# Minibinder replacements against a HigA family antidote protein

The target was an addiction module antidote protein of the HigA family.

Target sequence: MKKKLHPVHPGEVLWEEFLKPMGISQNRLAVNIGVPPRRINEIVLGKRGITADTALRLAKFFGASAEFWLGLQSQYDLDVTAEELGERLEQEVRAYANAV

Starting binder: MKIIESFRKFLEYRAAAEKSPEAAEAYLDRLAEELGDPYRAYRGEIVFGFLLKDEQFNNLLDQ

Folding the sequences together gives this model.
């Protein structure tokens, strides 16, 4: 039986690794970074991705880089897309080095 | 500012990684056993990997 590990959404990281441990509410974060509270809530719930705009605001607030947040988003997107593609990526794409 | 207290486990991971990749992996294995949840361990590994490379964040923690 293989173990199934779901892709990690950057909103889950924001909530579980930053806001919760630091005792910061979603509303307080939204006010401090100048965005609507609904945007933070949707990100935390995994309904909205982290854009460059949000990444810059989060980086300024927490002190991590914007690249940290965008990197999390990129890894999530790759994980989800790789799962959706399955074997299709290998079947549909020829690597340049292996092309005949 | 209490940010250092919030990231104590990352600092422990970073210290292990400074010794060797094997020490960092051993730390993550112990953390996974303590959590009892392979998903939380997996999430932590991803976060710690990105934080380890984040020069800006590490400079902040070292102040």

All structures and outcomes here are computed predictions, not laboratory measurements.

## 1. Arg43→Gly and Leu60→Ser

The binder's Arg43, in helix 3, lay against target Val8, Glu12 and Glu16 and formed salt bridges to Glu12 and Glu17. Its Leu60, in helix 4, touched target Gly63. Predicted binding was much weaker than for the starting design, and no reliable complex emerged. Glycine probably hurt by removing the charge pairs and loosening the helix, though serine may have contributed.

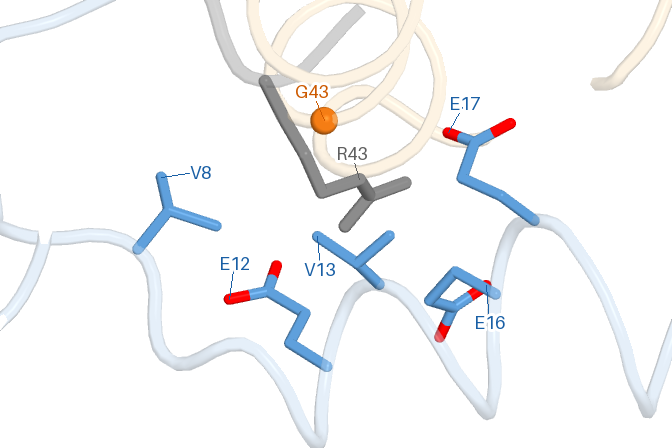
Binder Arg43→Gly beside target Val8, Glu12, Glu16 and Glu17, with the old side chain gray, the new residue orange and the target's residues blue. Dashes in these pictures mark polar contacts in a single prediction; the text follows the consensus of the predictions, so the two can differ.

## 2. Pro38→Met and Arg43→Trp

Binder Pro38, in helix 3, only grazed target Leu5, while Arg43 paired with the target's glutamates. The calculation strongly disfavored this mutant and could not place it with confidence. Tryptophan offers bulk but no positive charge, a likely mismatch for this acidic patch.

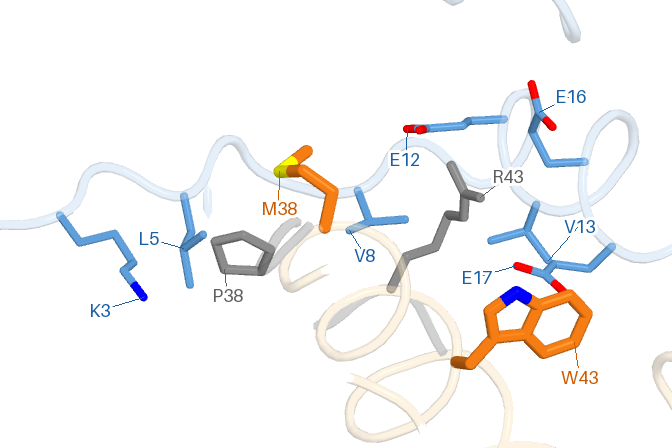
Binder Pro38→Met and Arg43→Trp, overlaid on the earlier pose near target Leu5, Glu12, Glu16 and Glu17.

## 3. Ile4→Thr and Gln56→Glu

Binder Ile4, in the N-terminal loop, had no lasting target contact, and Gln56, in helix 4, rested on target Ser65. The pair was predicted to be beneficial and became the running best. Thr4 also lacked a lasting contact and Glu56 still met Ser65, so the contacts did not explain the gain.

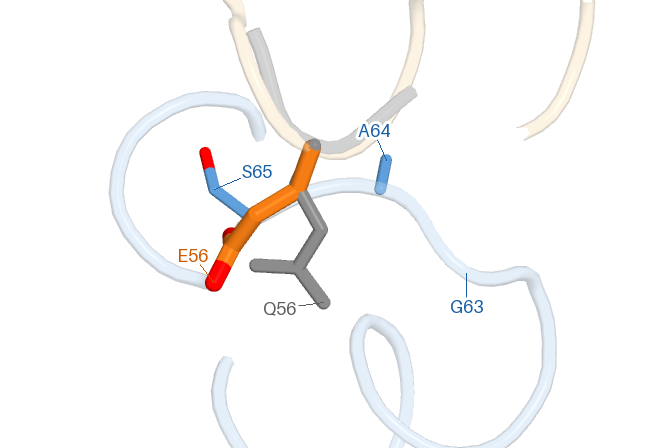
Binder Gln56→Glu beside target Gly63, Ala64 and Ser65.

## 4. Leu51→Phe and Leu60→Gln

Binder Leu51, in helix 3, touched target Phe68, and Leu60 touched target Gly63. Predicted binding was weaker than for the running best. Phe51 additionally reached target Phe18, Gln60 hydrogen-bonded to the Gly63 backbone, and binder Thr4 and Ser6 picked up contacts. However, binder Tyr42, Arg43 and Ile46 all lost target Val8, suggesting that helix 3 had shifted.

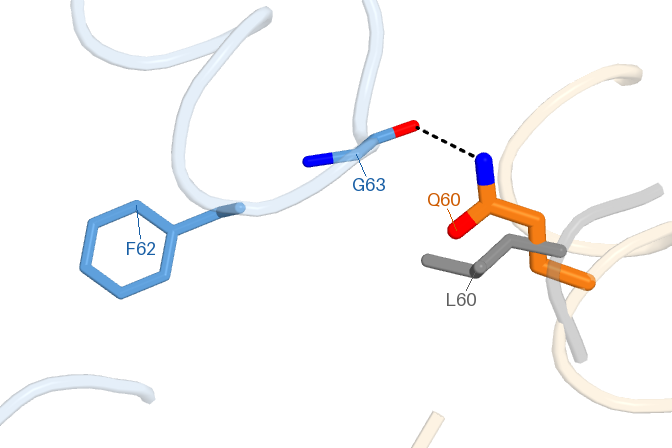
Binder Leu60→Gln beside target Phe62 and Gly63.

## 5. Val47→Asn and Leu60→Val

Binder Val47, in helix 3, sat against target Val13 and Phe68, and Leu60 against target Gly63. The replacements were predicted to be highly deleterious, leaving no dependable binding mode. A polar amide between two nonpolar side chains was a plausible cause, although Val60 was not tested alone.

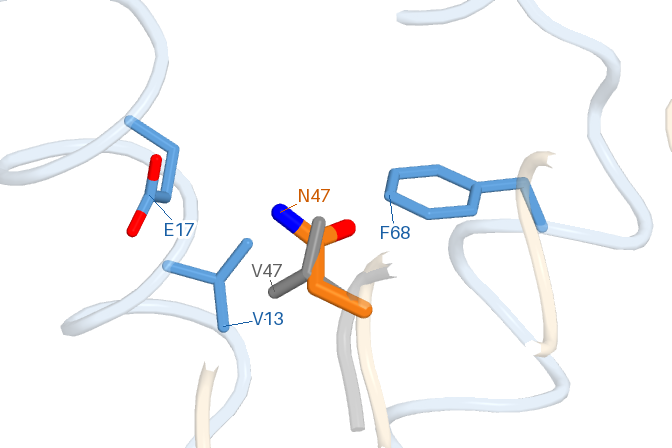
Binder Val47→Asn near target Val13, Glu17 and Phe68.

## 6. Tyr42→Met and Asp54→Thr

Binder Tyr42, in helix 3, covered target Leu5 and Val8. Asp54, in the following loop, hydrogen-bonded to the backbone and side chain of target Ser65. This mutant was heavily disfavored by the calculation, and its position on the target was uncertain. Losing either the flat ring or the hydrogen-bonding carboxylate could have been responsible.

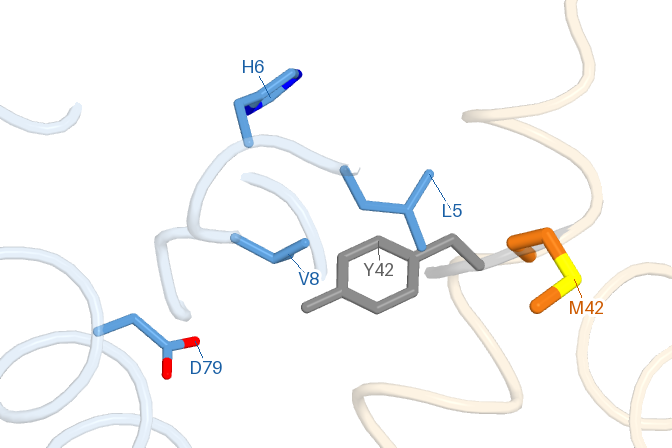
Binder Tyr42→Met near target Leu5, His6 and Val8.

## 7. Phe7→Leu and Glu56→Lys

Binder Phe7, in helix 1, leaned on target Phe18, and Glu56 on target Ser65. Predicted binding weakened sharply. Lys56 still touched Ser65, but Leu7 had no persistent target contact. The lost aromatic pairing was a likely cause, with the charge reversal a possible second.

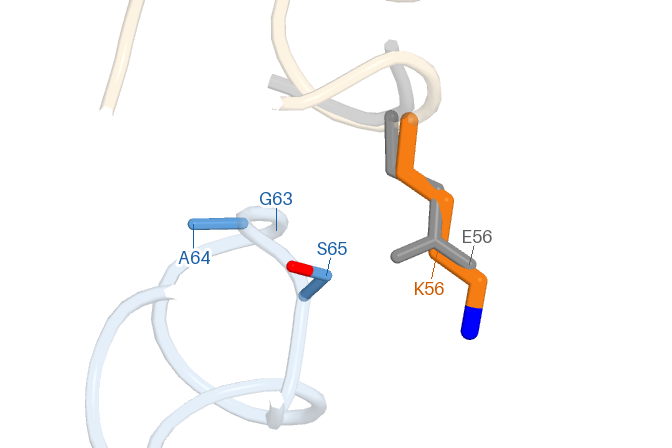
Binder Glu56→Lys beside target Gly63, Ala64 and Ser65.

## 8. Ile46→Phe and Val47→Leu

In the binder's helix 3, Ile46 touched target Val8, and Val47 touched target Val13 and Phe68. The calculation strongly disfavored the pair. Phe46 extended to target Leu72 and Gln75, while Leu47 exchanged Val13 for Glu17. Binder Arg43 gained packing against Glu17, and Tyr39 lost its packing against target Glu12. The larger side chains may have displaced the helix despite adding contacts.

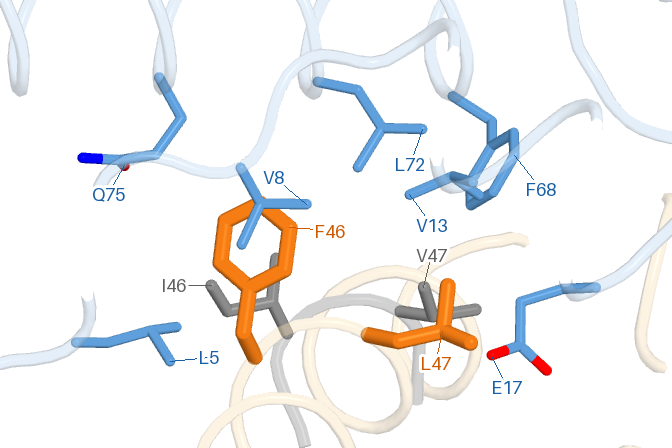
Binder Ile46→Phe and Val47→Leu among target Val8, Val13, Glu17, Phe68, Leu72 and Gln75.

## 9. Tyr39→Lys and Glu56→Gln

Binder Tyr39, in helix 3, lay against target His6, Val8 and Glu12 and hydrogen-bonded to Glu12. Glu56 touched target Ser65. Predicted binding was far weaker. Gln56 kept its contact, but Lys39 merely brushed target Leu5, His6 and Glu12. Lysine apparently replaced neither the ring's packing nor its hydrogen bond, and new contacts from binder Tyr42 and Arg43 did not compensate.

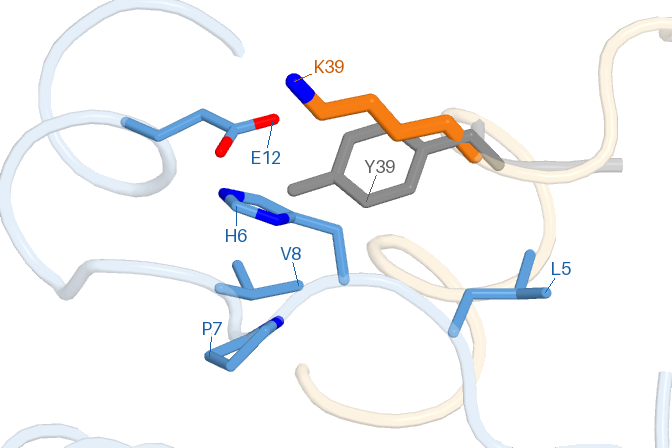
Binder Tyr39→Lys near target Leu5, His6, Val8 and Glu12.

## 10. Pro38→Glu and Gly44→Leu

In the binder's helix 3, Pro38 skimmed target Leu5 and Gly44 had no regular target contact. Predicted binding was stronger, and this mutant became the running best. Glu38 lay against target Lys3 and Leu5, with a salt bridge to Lys3. Leu44 met target Glu17, and binder Arg43 reached target Val13. Either replacement could have helped, and leucine may also have steadied the helix.

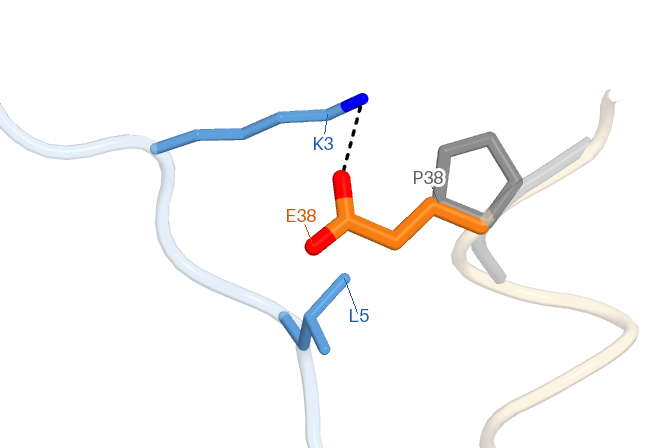
Binder Pro38→Glu beside target Lys3 and Leu5.

## 11. Arg43→Phe and Leu44→Met

Binder Arg43 bridged target Glu12 and Glu17 and touched Val8, Val13 and Glu16, while Leu44 rested on Glu17. These replacements were predicted to be severely deleterious, and no convincing complex formed. As with glycine and tryptophan, the missing charge at position 43 was the likeliest reason.

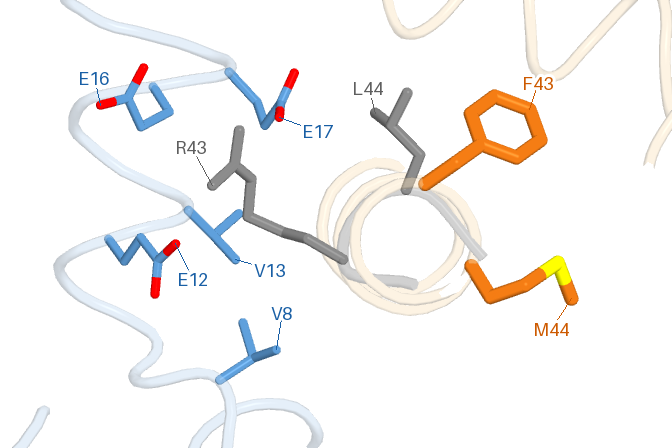
Binder Arg43→Phe and Leu44→Met, overlaid on the earlier pose near target Glu12, Val13, Glu16 and Glu17.

## 12. Tyr39→Phe and Arg43→Trp

Binder Tyr39 hydrogen-bonded to target His6 and Glu12, and Arg43 formed salt bridges to target Glu12 and Glu17. The calculation again strongly disfavored the mutant and gave no trustworthy pose. Together the replacements removed both of Glu12's polar partners on the binder, which probably cost more than the rings could recover.

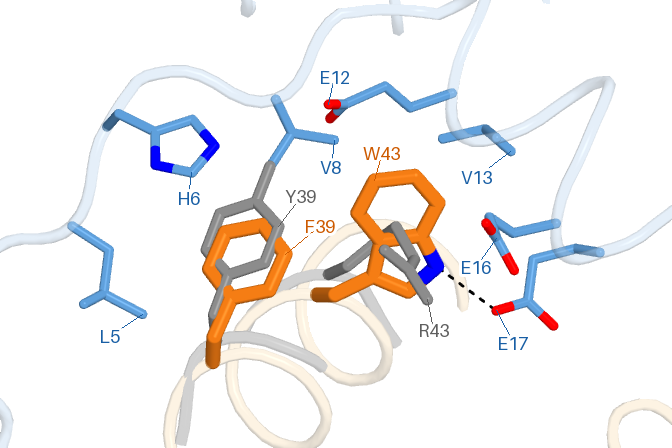
Binder Tyr39→Phe and Arg43→Trp near target His6, Val8, Glu12 and Glu17.

## 13. Tyr39→Arg and Leu60→Ile

Binder Tyr39 lay over target His6, Val8 and Glu12, hydrogen-bonding to His6 and Glu12, and Leu60 touched target Gly63. Predicted binding strengthened, making this the running best. Arg39 formed a salt bridge to Glu12 and hydrogen bonds to the backbone of target His6 and Pro7. Ile60 stayed on Gly63, and binder Arg43 gained packing against target Glu17. Arginine's branched head can donate hydrogen bonds over a wider span than lysine's amine, which may explain their different results, though Ile60 could share the credit.

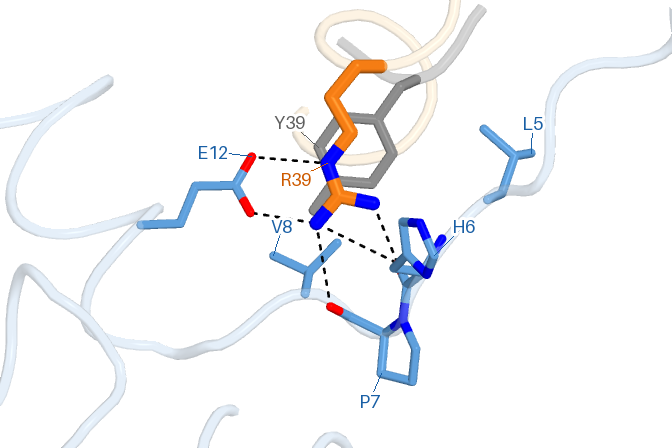
Binder Tyr39→Arg beside target His6, Pro7 and Glu12.

## 14. Arg8→Glu and Glu56→Ile

Binder Arg8, in helix 1, made no sustained target contact, and Glu56 touched target Ser65. The pair was predicted to be neutral and was not carried forward. Glu8 made no sustained contact either, while Ile56 touched target Ala64 and Ser65. Unless the effects cancelled, position 56 did not require a negative charge.

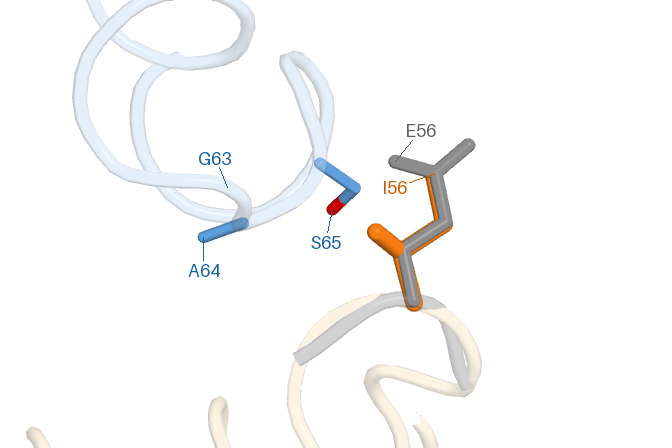
Binder Glu56→Ile beside target Ala64 and Ser65.

## 15. Arg30→Lys and Tyr42→Phe

Binder Arg30, in helix 2, had no stable target contact, and Tyr42 covered target Leu5 and Val8. Predicted binding was essentially unchanged, so the running best stood. Lys30 likewise had no stable contact and Phe42 kept both neighbors, suggesting that the ring mattered more than its hydroxyl.

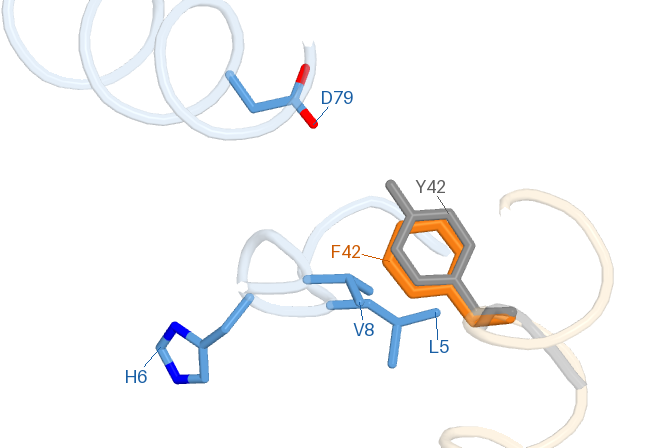
Binder Tyr42→Phe near target Leu5, His6 and Val8.

## 16. Phe50→Met and Glu56→Gln

Binder Phe50, in helix 3, nestled among target Phe68, Gly71, Leu72 and Gln75, and Glu56 touched target Ser65. Predicted binding was much weaker. Both new residues kept the same neighbors, but flexible methionine may have filled the site less well than a ring. Contacts also shifted elsewhere: binder Met1 and Thr4 left target Met22, Thr4 left Pro21, binder Ile3 met Met22, and binder Arg40 paired with target Glu17.

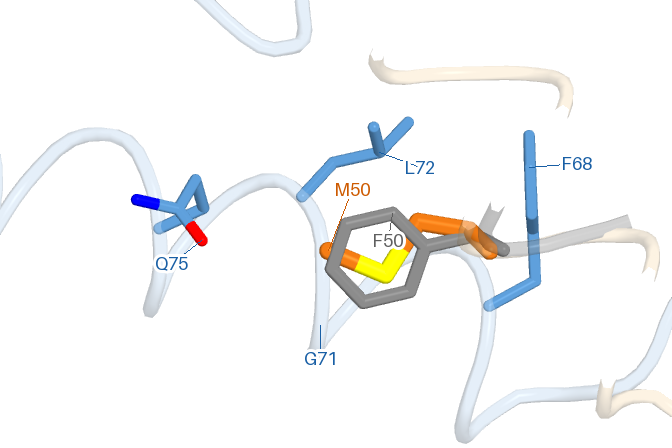
Binder Phe50→Met among target Phe68, Gly71, Leu72 and Gln75.

## 17. Arg39→Tyr and Glu56→Gln

Binder Arg39 engaged target Glu12 and the backbone of His6 and Pro7, while Glu56 touched target Ser65. The calculation disfavored this mutant. Gln56 stayed on Ser65. Tyr39 packed against target His6, Val8 and Glu12, but a hydrogen bond to Glu12 replaced the salt bridge and backbone bonds, and binder Arg43 lost its packing against target Glu17. This supported arginine at 39 without isolating it. Because the loss was smaller than in mutants 9 and 16, which also carried Gln56, Lys39 and Met50 probably caused much of the damage there.

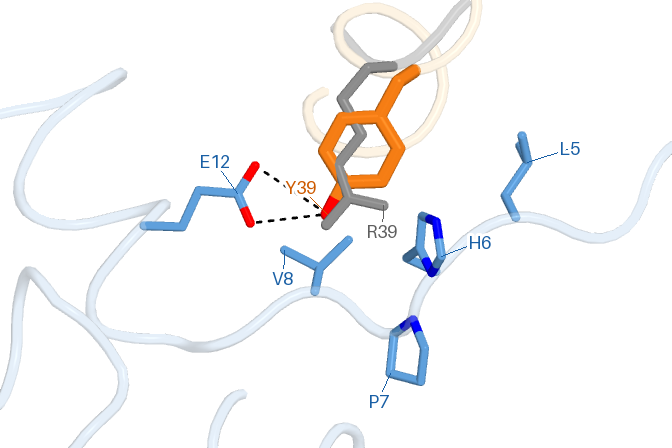
Binder Arg39→Tyr near target His6, Pro7, Val8 and Glu12.

## What the predictions favored

Mutant 13 was the best overall, with a confidently modelled interface and much stronger predicted binding than the starting design. It carried Ile4→Thr, Pro38→Glu, Tyr39→Arg, Gly44→Leu, Gln56→Glu and Leu60→Ile.

Final binder: MKITESFRKFLEYRAAAEKSPEAAEAYLDRLAEELGDERRAYRLEIVFGFLLKDEEFNNILDQ

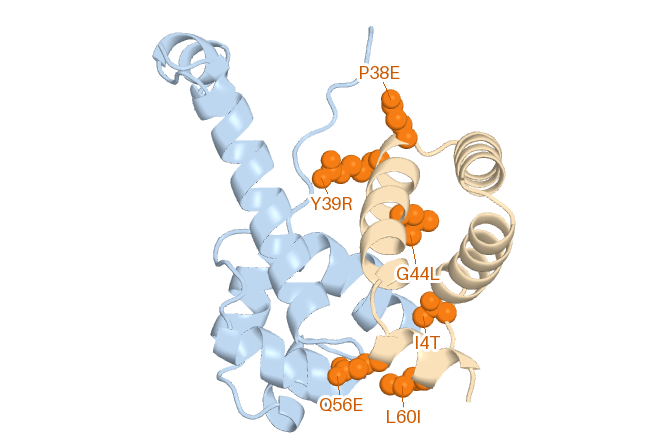
The whole final complex, with the target pale blue, the binder pale orange and the side chains that differ from the start as orange spheres.

Replacements always came in pairs, so individual preferences remained inferences. The binder's helix 3 carried most of the interface. The predictions favored arginines at 39 and 43, facing target Glu12, Glu17 and the His6–Pro7 backbone. Alongside them, they favored an aromatic ring at 42 over target Leu5 and Val8, compact nonpolar residues at 46 and 47, leucine at 51, and phenylalanine at 50 against target Phe68 and Leu72.

At the edges, the favored binder had Phe7 on target Phe18 and Met22, Leu44 on target Glu17, Asp54 hydrogen-bonded to target Ser65, and Ile60 on target Gly63. Binder Glu38 touched target Leu5, but its salt bridge to Lys3 was absent from the final model.

The predictions argued against removing Arg43, placing lysine at 39, giving up the rings at 7, 42 or 50, making 47 polar, or enlarging 46, 47 and 51, even when the larger side chains added contacts.